# Mutating an antibody against a helix-turn-helix protein

The target is a helix-turn-helix protein from Burkholderiales, possibly one domain of a longer chain. The antibody Fv addresses a helix rich in acidic and amide side chains, together with the loops at either end. All complexes here are models, and all binding outcomes are predicted from them rather than measured.

Target sequence: MVDNAGARQKIGKRLGQRIAEQRKALGWTQDQLAEQVGVDTETVSRFERGVAVPSVLTLDKLANVLNTSVSSLLSEASPSPSDQALRISAWLDRLPSEDGVFVVAQIKALCDHLHQQRGNAPLKSKAKGKSSPK

Starting antibody: VH: EVKLQQSGAELARPGTSVKLSCKASGYTFTYGVMQWIKQRPGQGLEWIGAVNLGTGYTRFSQKFKGKATLTADKSSSTAYMQLSSLSSEDSAVYFCARDPFPPRTRLAGALVYWGQGTSVTVSA VL: DIVMTQSQKFMSTSIGDRVSITCKASQNIRNYLAWYQQKPGQSPKLLIYSASNRYTGVPDRFIGSESGTDFTLTISNMQSEDLADYFCQQISSSPRAFGAGTKLELK

Computed backbone of the complex, before any changes:
């Protein structure tokens, strides 16, 4: 019970921080975001402070208005490959196509290199330890 | 290309209502905010309010609460402003205008697209 | 509510002059300010956004600047086509108030 309330508070705060980050990256005021989402400004303020949690429908509007995805808004500073891929995609969107191709090639080359280094080292229950949270 | 086409001039009697339209083309209507601006003859621009085209949520300057009603019809890509209880002070040119969407970071709120204006004349 | 004050309603100028139109905000609005040009019988046109950035197609002679709550639109080397009304607008929060406007006239 207390854990449940604490979990909601923690999730709401993280979501609020992500919303504020995306809004500030666009250079918007809370009032401008509220206007684009179609809510009053205090509602955006409460979302960003984690005092209120947007509904699924409102979260979808926030993602569209902020030019991002619901998954990106819900993500934390997580090393998960899918979250990292979303960030990289946003960086590539600002590049000319030719430069983006170059960057992707460099990422692949680095991944291959690091994989080969791991493949040359003896393996020892690596995976396990952590990995297997899932 | 984005175009905002406003309805034609209105001649009205005091105490009546008029409904102005602003039809959008060249862009997906359901994104963004349509704003409405009043300009009396020889005078400056006065912000009336705004309607979120996707949700219908409205905002008004205090002066126009109860005077103006803003709506949007997604199926016809048309925003509307109704002015009620008309008086001579409502005689003006009325503009619809909007910012671009999806917003570029620095243009949000800046009125890039303007309709041609609708003249409303209220005479006894 | 934020009030935008353009203290000069009229300014007399000549072709080739450097002209500065001022606008003062009643509170801090950071750079959330736009400038518009309106010629007789026409709709307003966006000139400057974010206080200092020229919109696409706006000539280099239009320069926006800010100092605290004071904003300035400067026209270097004024041209006949620049004779118009100029309005500032704060876009930080609703109501998105305009200044009263400044009309440029030939001397």
């Amino acid at each position: 019970m207390v854990d449940n309330a604490g979990a909601r508070q923690k999730i709401g705060k993280r979501l609020g921080q992500r919303i504020a980050e995306q809004r500030k990256a666009l250079g918007w005021t809370q009032d401008q975001l509220a206007e684009q989402v179609g809510v009053d400004t205090e509602t955006v303020s409460r979302f960003e402070r984690g005092v209120a949690v947007p509904s699924v429908l409102t979260l979808d509007k926030l993602a569209n208005v902020l030019n991002t995805s619901v998954s990106s808004l819900l993500s934390e500073a997580s090393p998960s490959p899918s979250d990292q891929a979303l960030r990289i995609s946003a960086w590539l969107d600002r590049l000319p196509s030719e430069d983006g191709v170059f960057v992707v090639a460099q990422i692949k080359a680095l991944c291959d290199h690091l994989h080969q280094q791991r493949g040359n080292a003896p393996l020892k229950s690596k995976a396990k330890g952590k990995s297997s949270p899932k | 290309e984005v175009k905002l086409q406003q309805s034609g001039a209105e001649l009205a009697r005091p105490g009546t209502s008029v409904k102005l339209s602003c039809k959008a083309s060249g862009y997906t209507f359901t994104y963004g905010v349509m704003q409405w601006i009043k300009q009396r003859p020889g005078q400056g621009l006065e912000w009336i309010g705004a309607v979120n085209l996707g949700t219908g949520y409205t905002r008004f300057s205090q002066k126009f609460k109860g005077k103006a009603t803003l709506t949007a019809d997604k199926s016809s890509s048309t925003a509307y402003m109704q002015l009620s209880s008309l008086s001579s002070e409502d005689s003006a040119v009325y503009f619809c205008a909007r910012d671009p969407f999806p917003p570029r970071t620095r243009l949000a709120g800046a009125l890039v697209y303007w309709g041609q204006g609708t003249s409303v004349t209220v005479s006894a | 509510d934020i009030v935008m004050t353009q203290s000069q309603k009229f300014m007399s100028t000549s072709i080739g002059d450097r002209v500065s139109i001022t606008c003062k905000a009643s509170q801090n609005i950071r750079n959330y300010l736009a400038w518009y040009q309106q010629k007789p019988g026409q709709s307003p046109k966006l000139l400057i956004y974010s206080a200092s950035n020229r919109y696409t197609g706006v000539p280099d002679r239009f320069i926006g600047s800010e100092s605290g709550t004071d904003f300035t639109l400067t026209i270097s080397n004024m041209q006949s086509e620049d004779l118009a009304d100029y309005f500032c607008q704060q876009i930080s929060s609703s109501p998105r108030a305009f200044g009263a406007g400044t009309k440029l006239e030939l001397k």

HC and LC mark the antibody's heavy and light chains, each numbered sequentially rather than by an antibody scheme. The site centres on target G27 to T41. Each trial is built on the best design so far and compared with it.

## Trial 1

What happens with HC N52F in CDR-H2 and LC N31S in CDR-L1?

Result: Computed binding goes down sharply, and the starting design stays. HC N52 hydrogen-bonds to the backbone of target E35 and Q36 and rests against G38. Phenylalanine is bulkier and cannot make those bonds. LC N31 has no lasting contact, so the HC mutation is the likelier cause, though the variant cannot be placed reliably on the target.

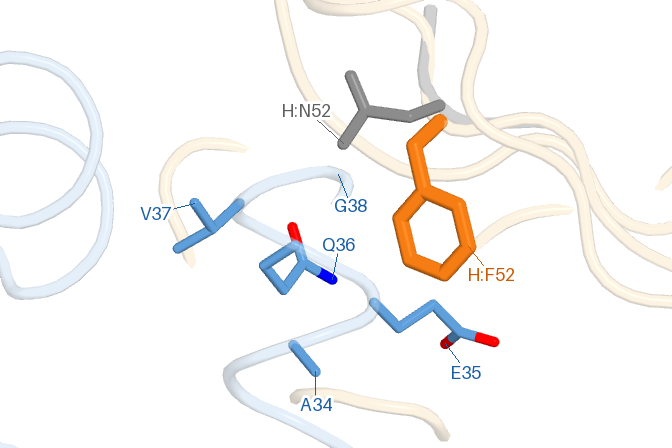
HC N52F near target E35, Q36 and G38, with the old side chain gray, the new one orange and target residues blue. The close-ups each come from a single predicted structure, whose polar contacts are dashed; the discussion ignores those that don't recur across predictions.

## Trial 2

How does HC V33L/A108N, in CDR-H1 and CDR-H3, fare with LC S93R in CDR-L3?

Result: Computed binding goes down, so none is kept. HC V33 lies against target E35 and Q36, HC A108 touches W28 and bonds to Q32 through its backbone, and LC S93 meets D31. All three replacements are larger and may crowd the helix, but the new contacts are uncertain.

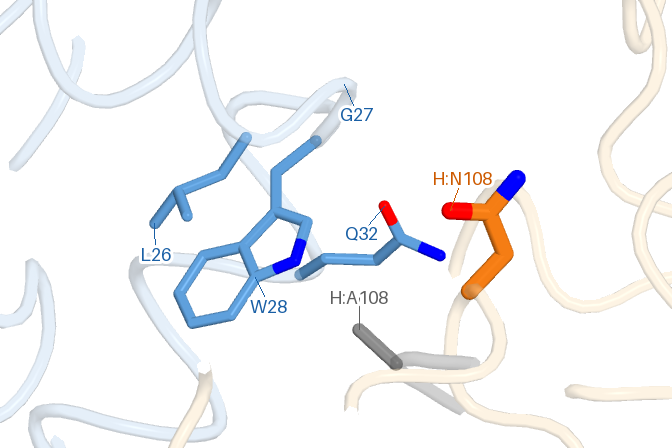
HC A108N beside target W28 and Q32.

## Trial 3

What follows from HC N52V/R59Y, both in CDR-H2, with LC S93R?

Result: There is a steep drop in computed binding, and the starting design remains. HC R59 forms salt bridges with target D31 and E35, and hydrogen-bonds to T41 and the backbone of D31 and V39. Tyrosine lacks its charge, while valine lacks the amide of HC N52. Either loss could matter, and no dependable model shows whether LC R93 reaches target D31.

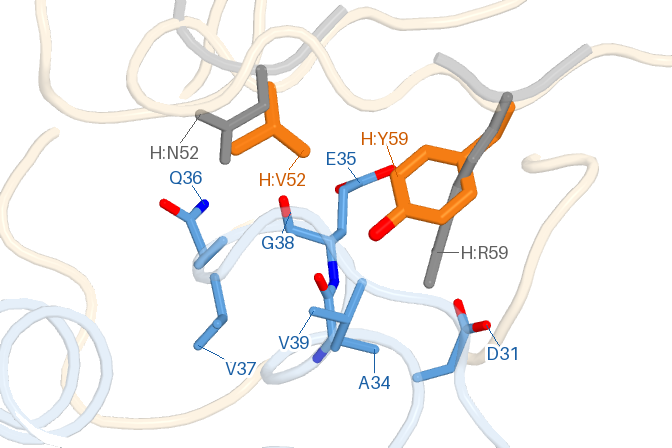
HC N52V/R59Y along target D31 and A34 to V39.

## Trial 4

What is the effect of HC Y57F/G109S, in CDR-H2 and CDR-H3, with LC S92G in CDR-L3?

Result: Computed binding goes up sharply, and all three are carried forward. HC F57 still covers target G38, V39 and D40, but gives up the tyrosine's hydrogen bond to the D40 backbone. HC S109 grazes target Q32 and E35, where glycine had no regular contact. LC G92 keeps the backbone bond to target T29, which needs no side chain. These small shifts do not explain so large a gain.

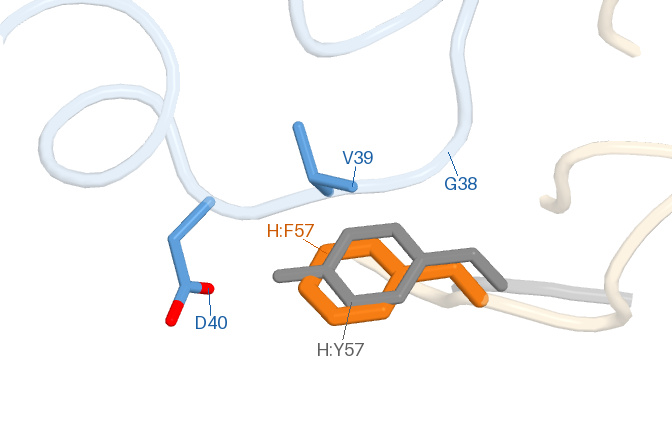
HC Y57F against target G38, V39 and D40.

## Trial 5

How does the design respond to HC R59H/P103Y, in CDR-H2 and CDR-H3?

Result: Down goes computed binding, by a wide margin, and the trial 4 design stays. Histidine is shorter than arginine and mostly uncharged at neutral pH, so it probably cannot bridge target D31 and E35. HC P103 has no stable contact at this stage, but replacing it could reshape its loop. The variant's position on the target is unresolved.

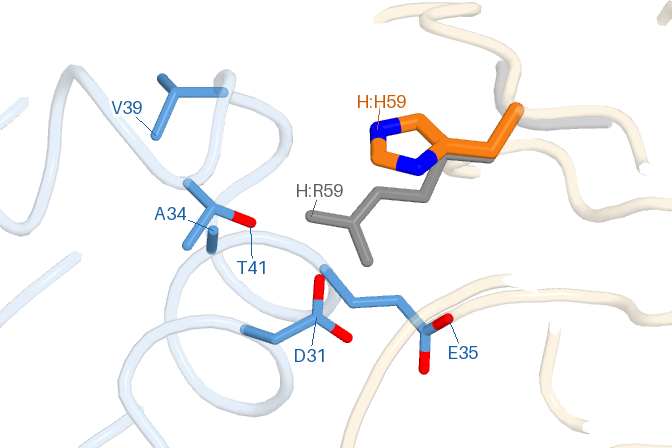
HC R59H near target D31, E35 and T41.

## Trial 6

What comes of HC F57R with LC R96S in CDR-L3?

Result: Computed binding goes far down, and both are dropped. LC R96 is the second arginine paired with target D31 and E35, and serine cannot replace those salt bridges. HC F57R trades the flat ring over target G38 to D40 for a flexible, charged chain. It might pair with D40, but no trustworthy complex emerges to show this.

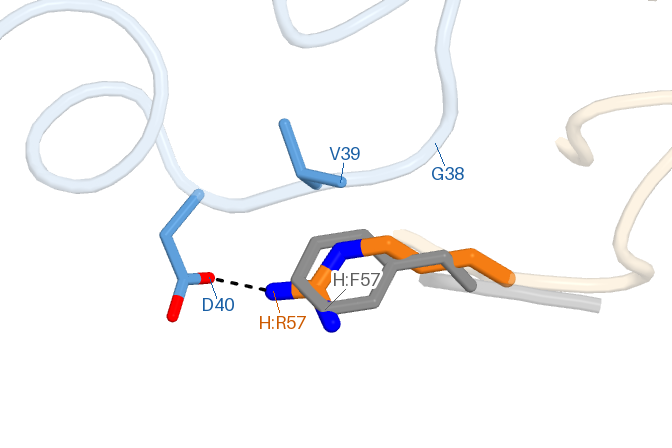
HC F57R beside target G38, V39 and D40.

## Trial 7

Where does HC R106K/A108V, both in CDR-H3, lead with LC S93Y?

Result: Computed binding goes up, and this becomes the best design so far. In place of the alanine's backbone bond to target Q32, HC V108 nestles against W28, Q32 and Q36. LC Y93 leans on target T29, whereas serine met D31. HC K106 only brushes target L26, which arginine lay against. Added nonpolar contact plausibly helps, though no mutation is tested alone.

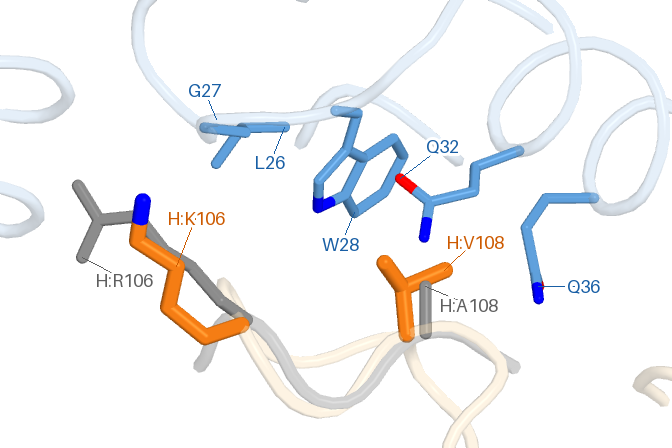
HC R106K/A108V near target L26, W28, Q32 and Q36.

## Trial 8

What happens when HC R59Y/T105S, in CDR-H2 and CDR-H3, joins LC Y32E in CDR-L1?

Result: A large fall in computed binding leaves the trial 7 design in place, and the new contacts are unknown. HC R59Y again removes the charge facing target D31 and E35. LC Y32 covers target G27, T29 and Q32 and bonds to the G27 backbone; glutamate replaces that ring with a negative charge near an acidic helix. HC T105 bonds to target D93 and, through its backbone, W28, which serine could in principle also do.

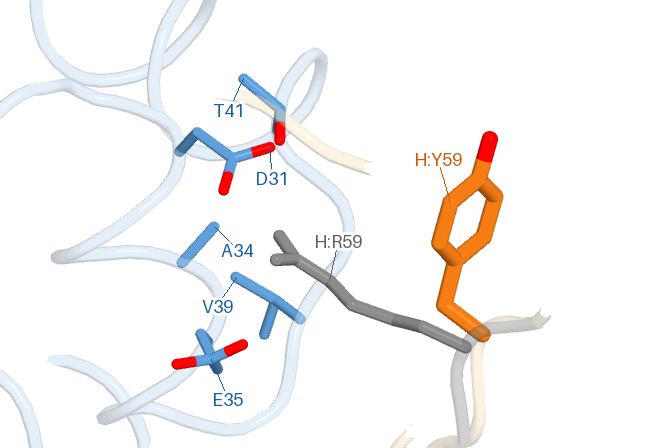
HC R59Y near target D31, E35 and T41.

## Trial 9

How does HC V33P/F57Y fare with LC G92S?

Result: Computed binding goes down steeply, and none is kept. Each mutated residue retains its contacts: HC P33 with target E35 and Q36, HC Y57 with G38 to D40, and LC S92 with T29.

Elsewhere, HC Y31 gains contact with target K61, HC Q35 bonds to E35, and HC T55 bonds to the G38 backbone. However, HC R59 loses its salt bridge to target E35, and HC V108 leaves W28 and Q32. Those losses may outweigh the gains. Two mutations reverse parts of trial 4, so the proline cannot be judged separately.

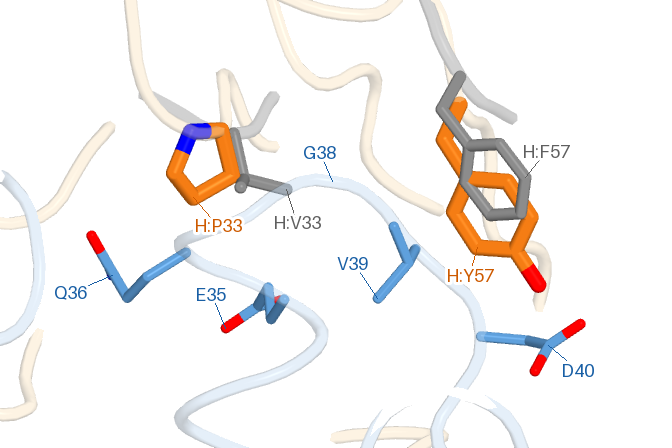
HC V33P/F57Y against target E35, Q36 and G38 to D40.

## Trial 10

What does HC P103V/S109N, both in CDR-H3, do?

Result: This pair sends computed binding far down and is discarded. In the best design so far, HC P103 sits against target W28 and Q36, and HC S109 hydrogen-bonds to E35. Valine instead just grazes target N67, and asparagine bonds to the G27 backbone. Such different partners suggest that the loop, or the whole antibody, has shifted.

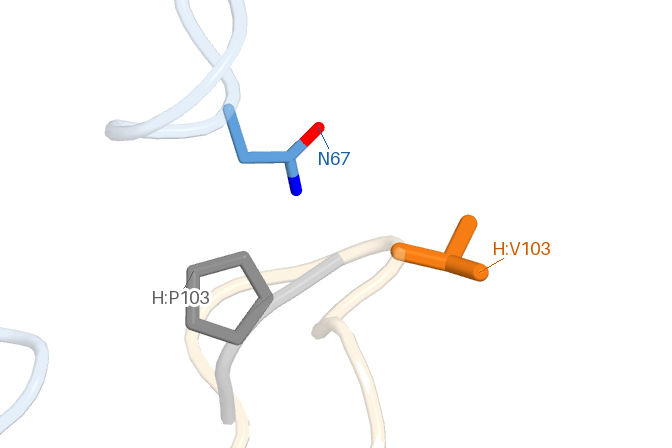
HC P103V near target N67.

## Trial 11

What follows from HC V33R/F57N with LC Y32K?

Result: Computed binding goes down heavily, so the trial 7 design stays. The mutations remove the rings covering both flanking loops, HC F57 at target G38 to D40 and LC Y32 at G27 and T29. Arginine at HC 33 could complement target E35 but may be too long for a space that valine fills. Without a reliable model, these remain inferences.

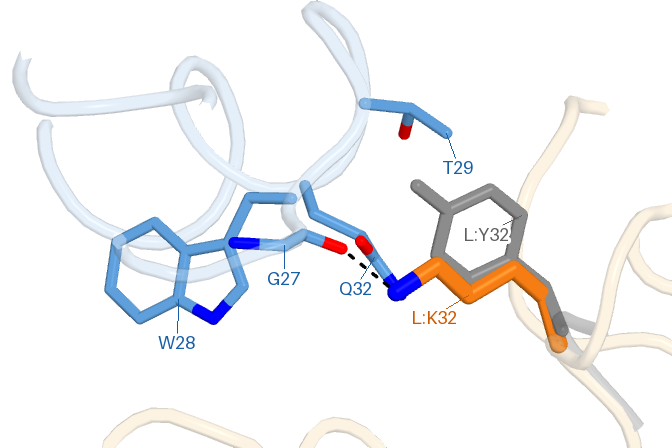
LC Y32K near target G27, T29 and Q32.

## Trial 12

What is the effect of HC R59K/T105I with LC G92Q?

Result: Computed binding goes down by a large amount, and the set is dropped. Lysine keeps the charge of HC R59 but lacks the broad guanidinium group that can engage target D31, E35 and T41 together. Isoleucine removes the HC T105 hydroxyl available to target D93, and LC Q92 adds bulk beside T29. Any could contribute, since the variant's placement is uncertain.

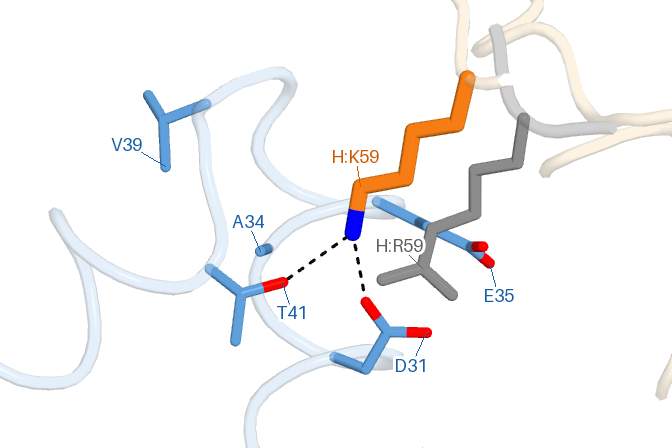
HC R59K near target D31, E35 and T41.

## Trial 13

How does HC T55Y in CDR-H2 fare with LC I91S in CDR-L3?

Result: The fall in computed binding is large, and neither is kept. HC T55 touches target K61, where a tyrosine ring may not fit. LC I91 bonds to target Q32 through its backbone, which serine could also do, though the smaller side chain may support the loop less well. No dependable complex tests either idea.

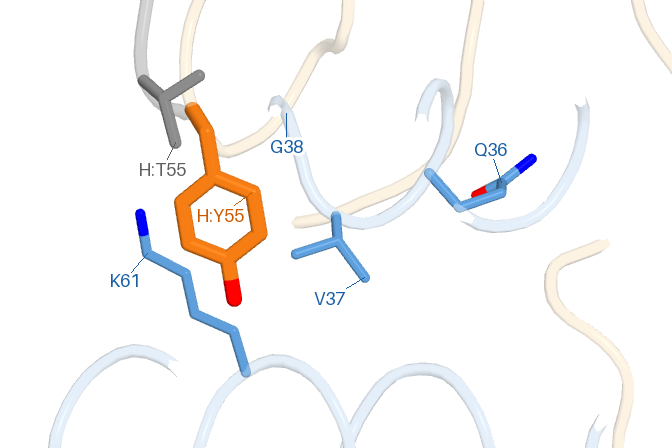
HC T55Y near target G38 and K61.

## Trial 14

What comes of HC F29S/V33P, both in CDR-H1?

Result: Computed binding goes up, and both are kept. HC 29 has no lasting target contact before or after, and HC P33 lies on target E35 and Q36 as valine did. The gains are nearby: HC Q35 hydrogen-bonds to target E35, and HC T55 rests on G38 and bonds to its backbone. Both bonds also appear in trial 9, suggesting that the shared proline promotes them, although the two trials' outcomes differ.

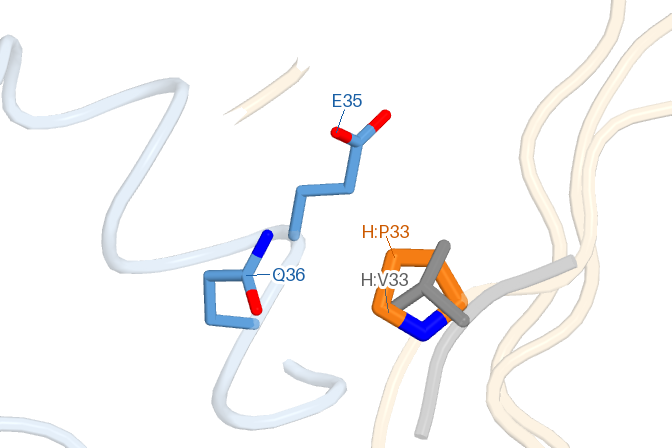
HC V33P against target E35 and Q36.

## The final design

The trial 14 design is the best overall, with computed binding far above the start and a confidently modelled interface. It carries HC F29S/V33P/Y57F/R106K/A108V/G109S and LC S92G/S93Y.

Final antibody: VH: EVKLQQSGAELARPGTSVKLSCKASGYTSTYGPMQWIKQRPGQGLEWIGAVNLGTGFTRFSQKFKGKATLTADKSSSTAYMQLSSLSSEDSAVYFCARDPFPPRTKLVSALVYWGQGTSVTVSA VL: DIVMTQSQKFMSTSIGDRVSITCKASQNIRNYLAWYQQKPGQSPKLLIYSASNRYTGVPDRFIGSESGTDFTLTISNMQSEDLADYFCQQIGYSPRAFGAGTKLELK

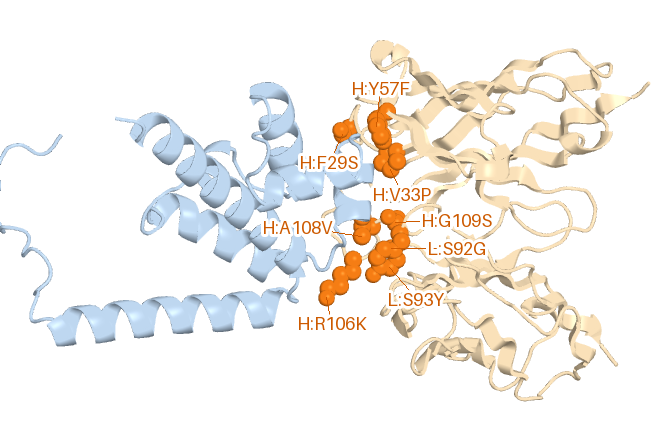
The final complex, with the target pale blue, the antibody pale orange and side chains that differ from the start as orange spheres.

## What this target wants

The predictions favor arginines at HC 59 and LC 96, both pairing with target D31 and E35. Around them, they favor compact polar groups: HC N52 and T55 for the target backbone at E35, Q36 and G38, HC Q35 and S109 for E35, and HC D99 for Q36.

They also favor rings on the flanking loops, with HC F57 over target G38 to D40 and LC Y32 and Y93 at T29. Compact nonpolar residues suit the helix and its edge: HC P33 at target E35 and Q36, and HC P103 and V108 at W28 and Q36. LC 91, 92 and 94 supply backbone bonds, with glycine favored at LC 92.

The predictions disfavor replacing either arginine, even with lysine at HC 59, exchanging HC F57 or LC Y32 for charged or small polar residues, and putting bulky rings at HC 52 or 55. Every trial combines mutations, so these preferences are firmer for the combinations than for any single position.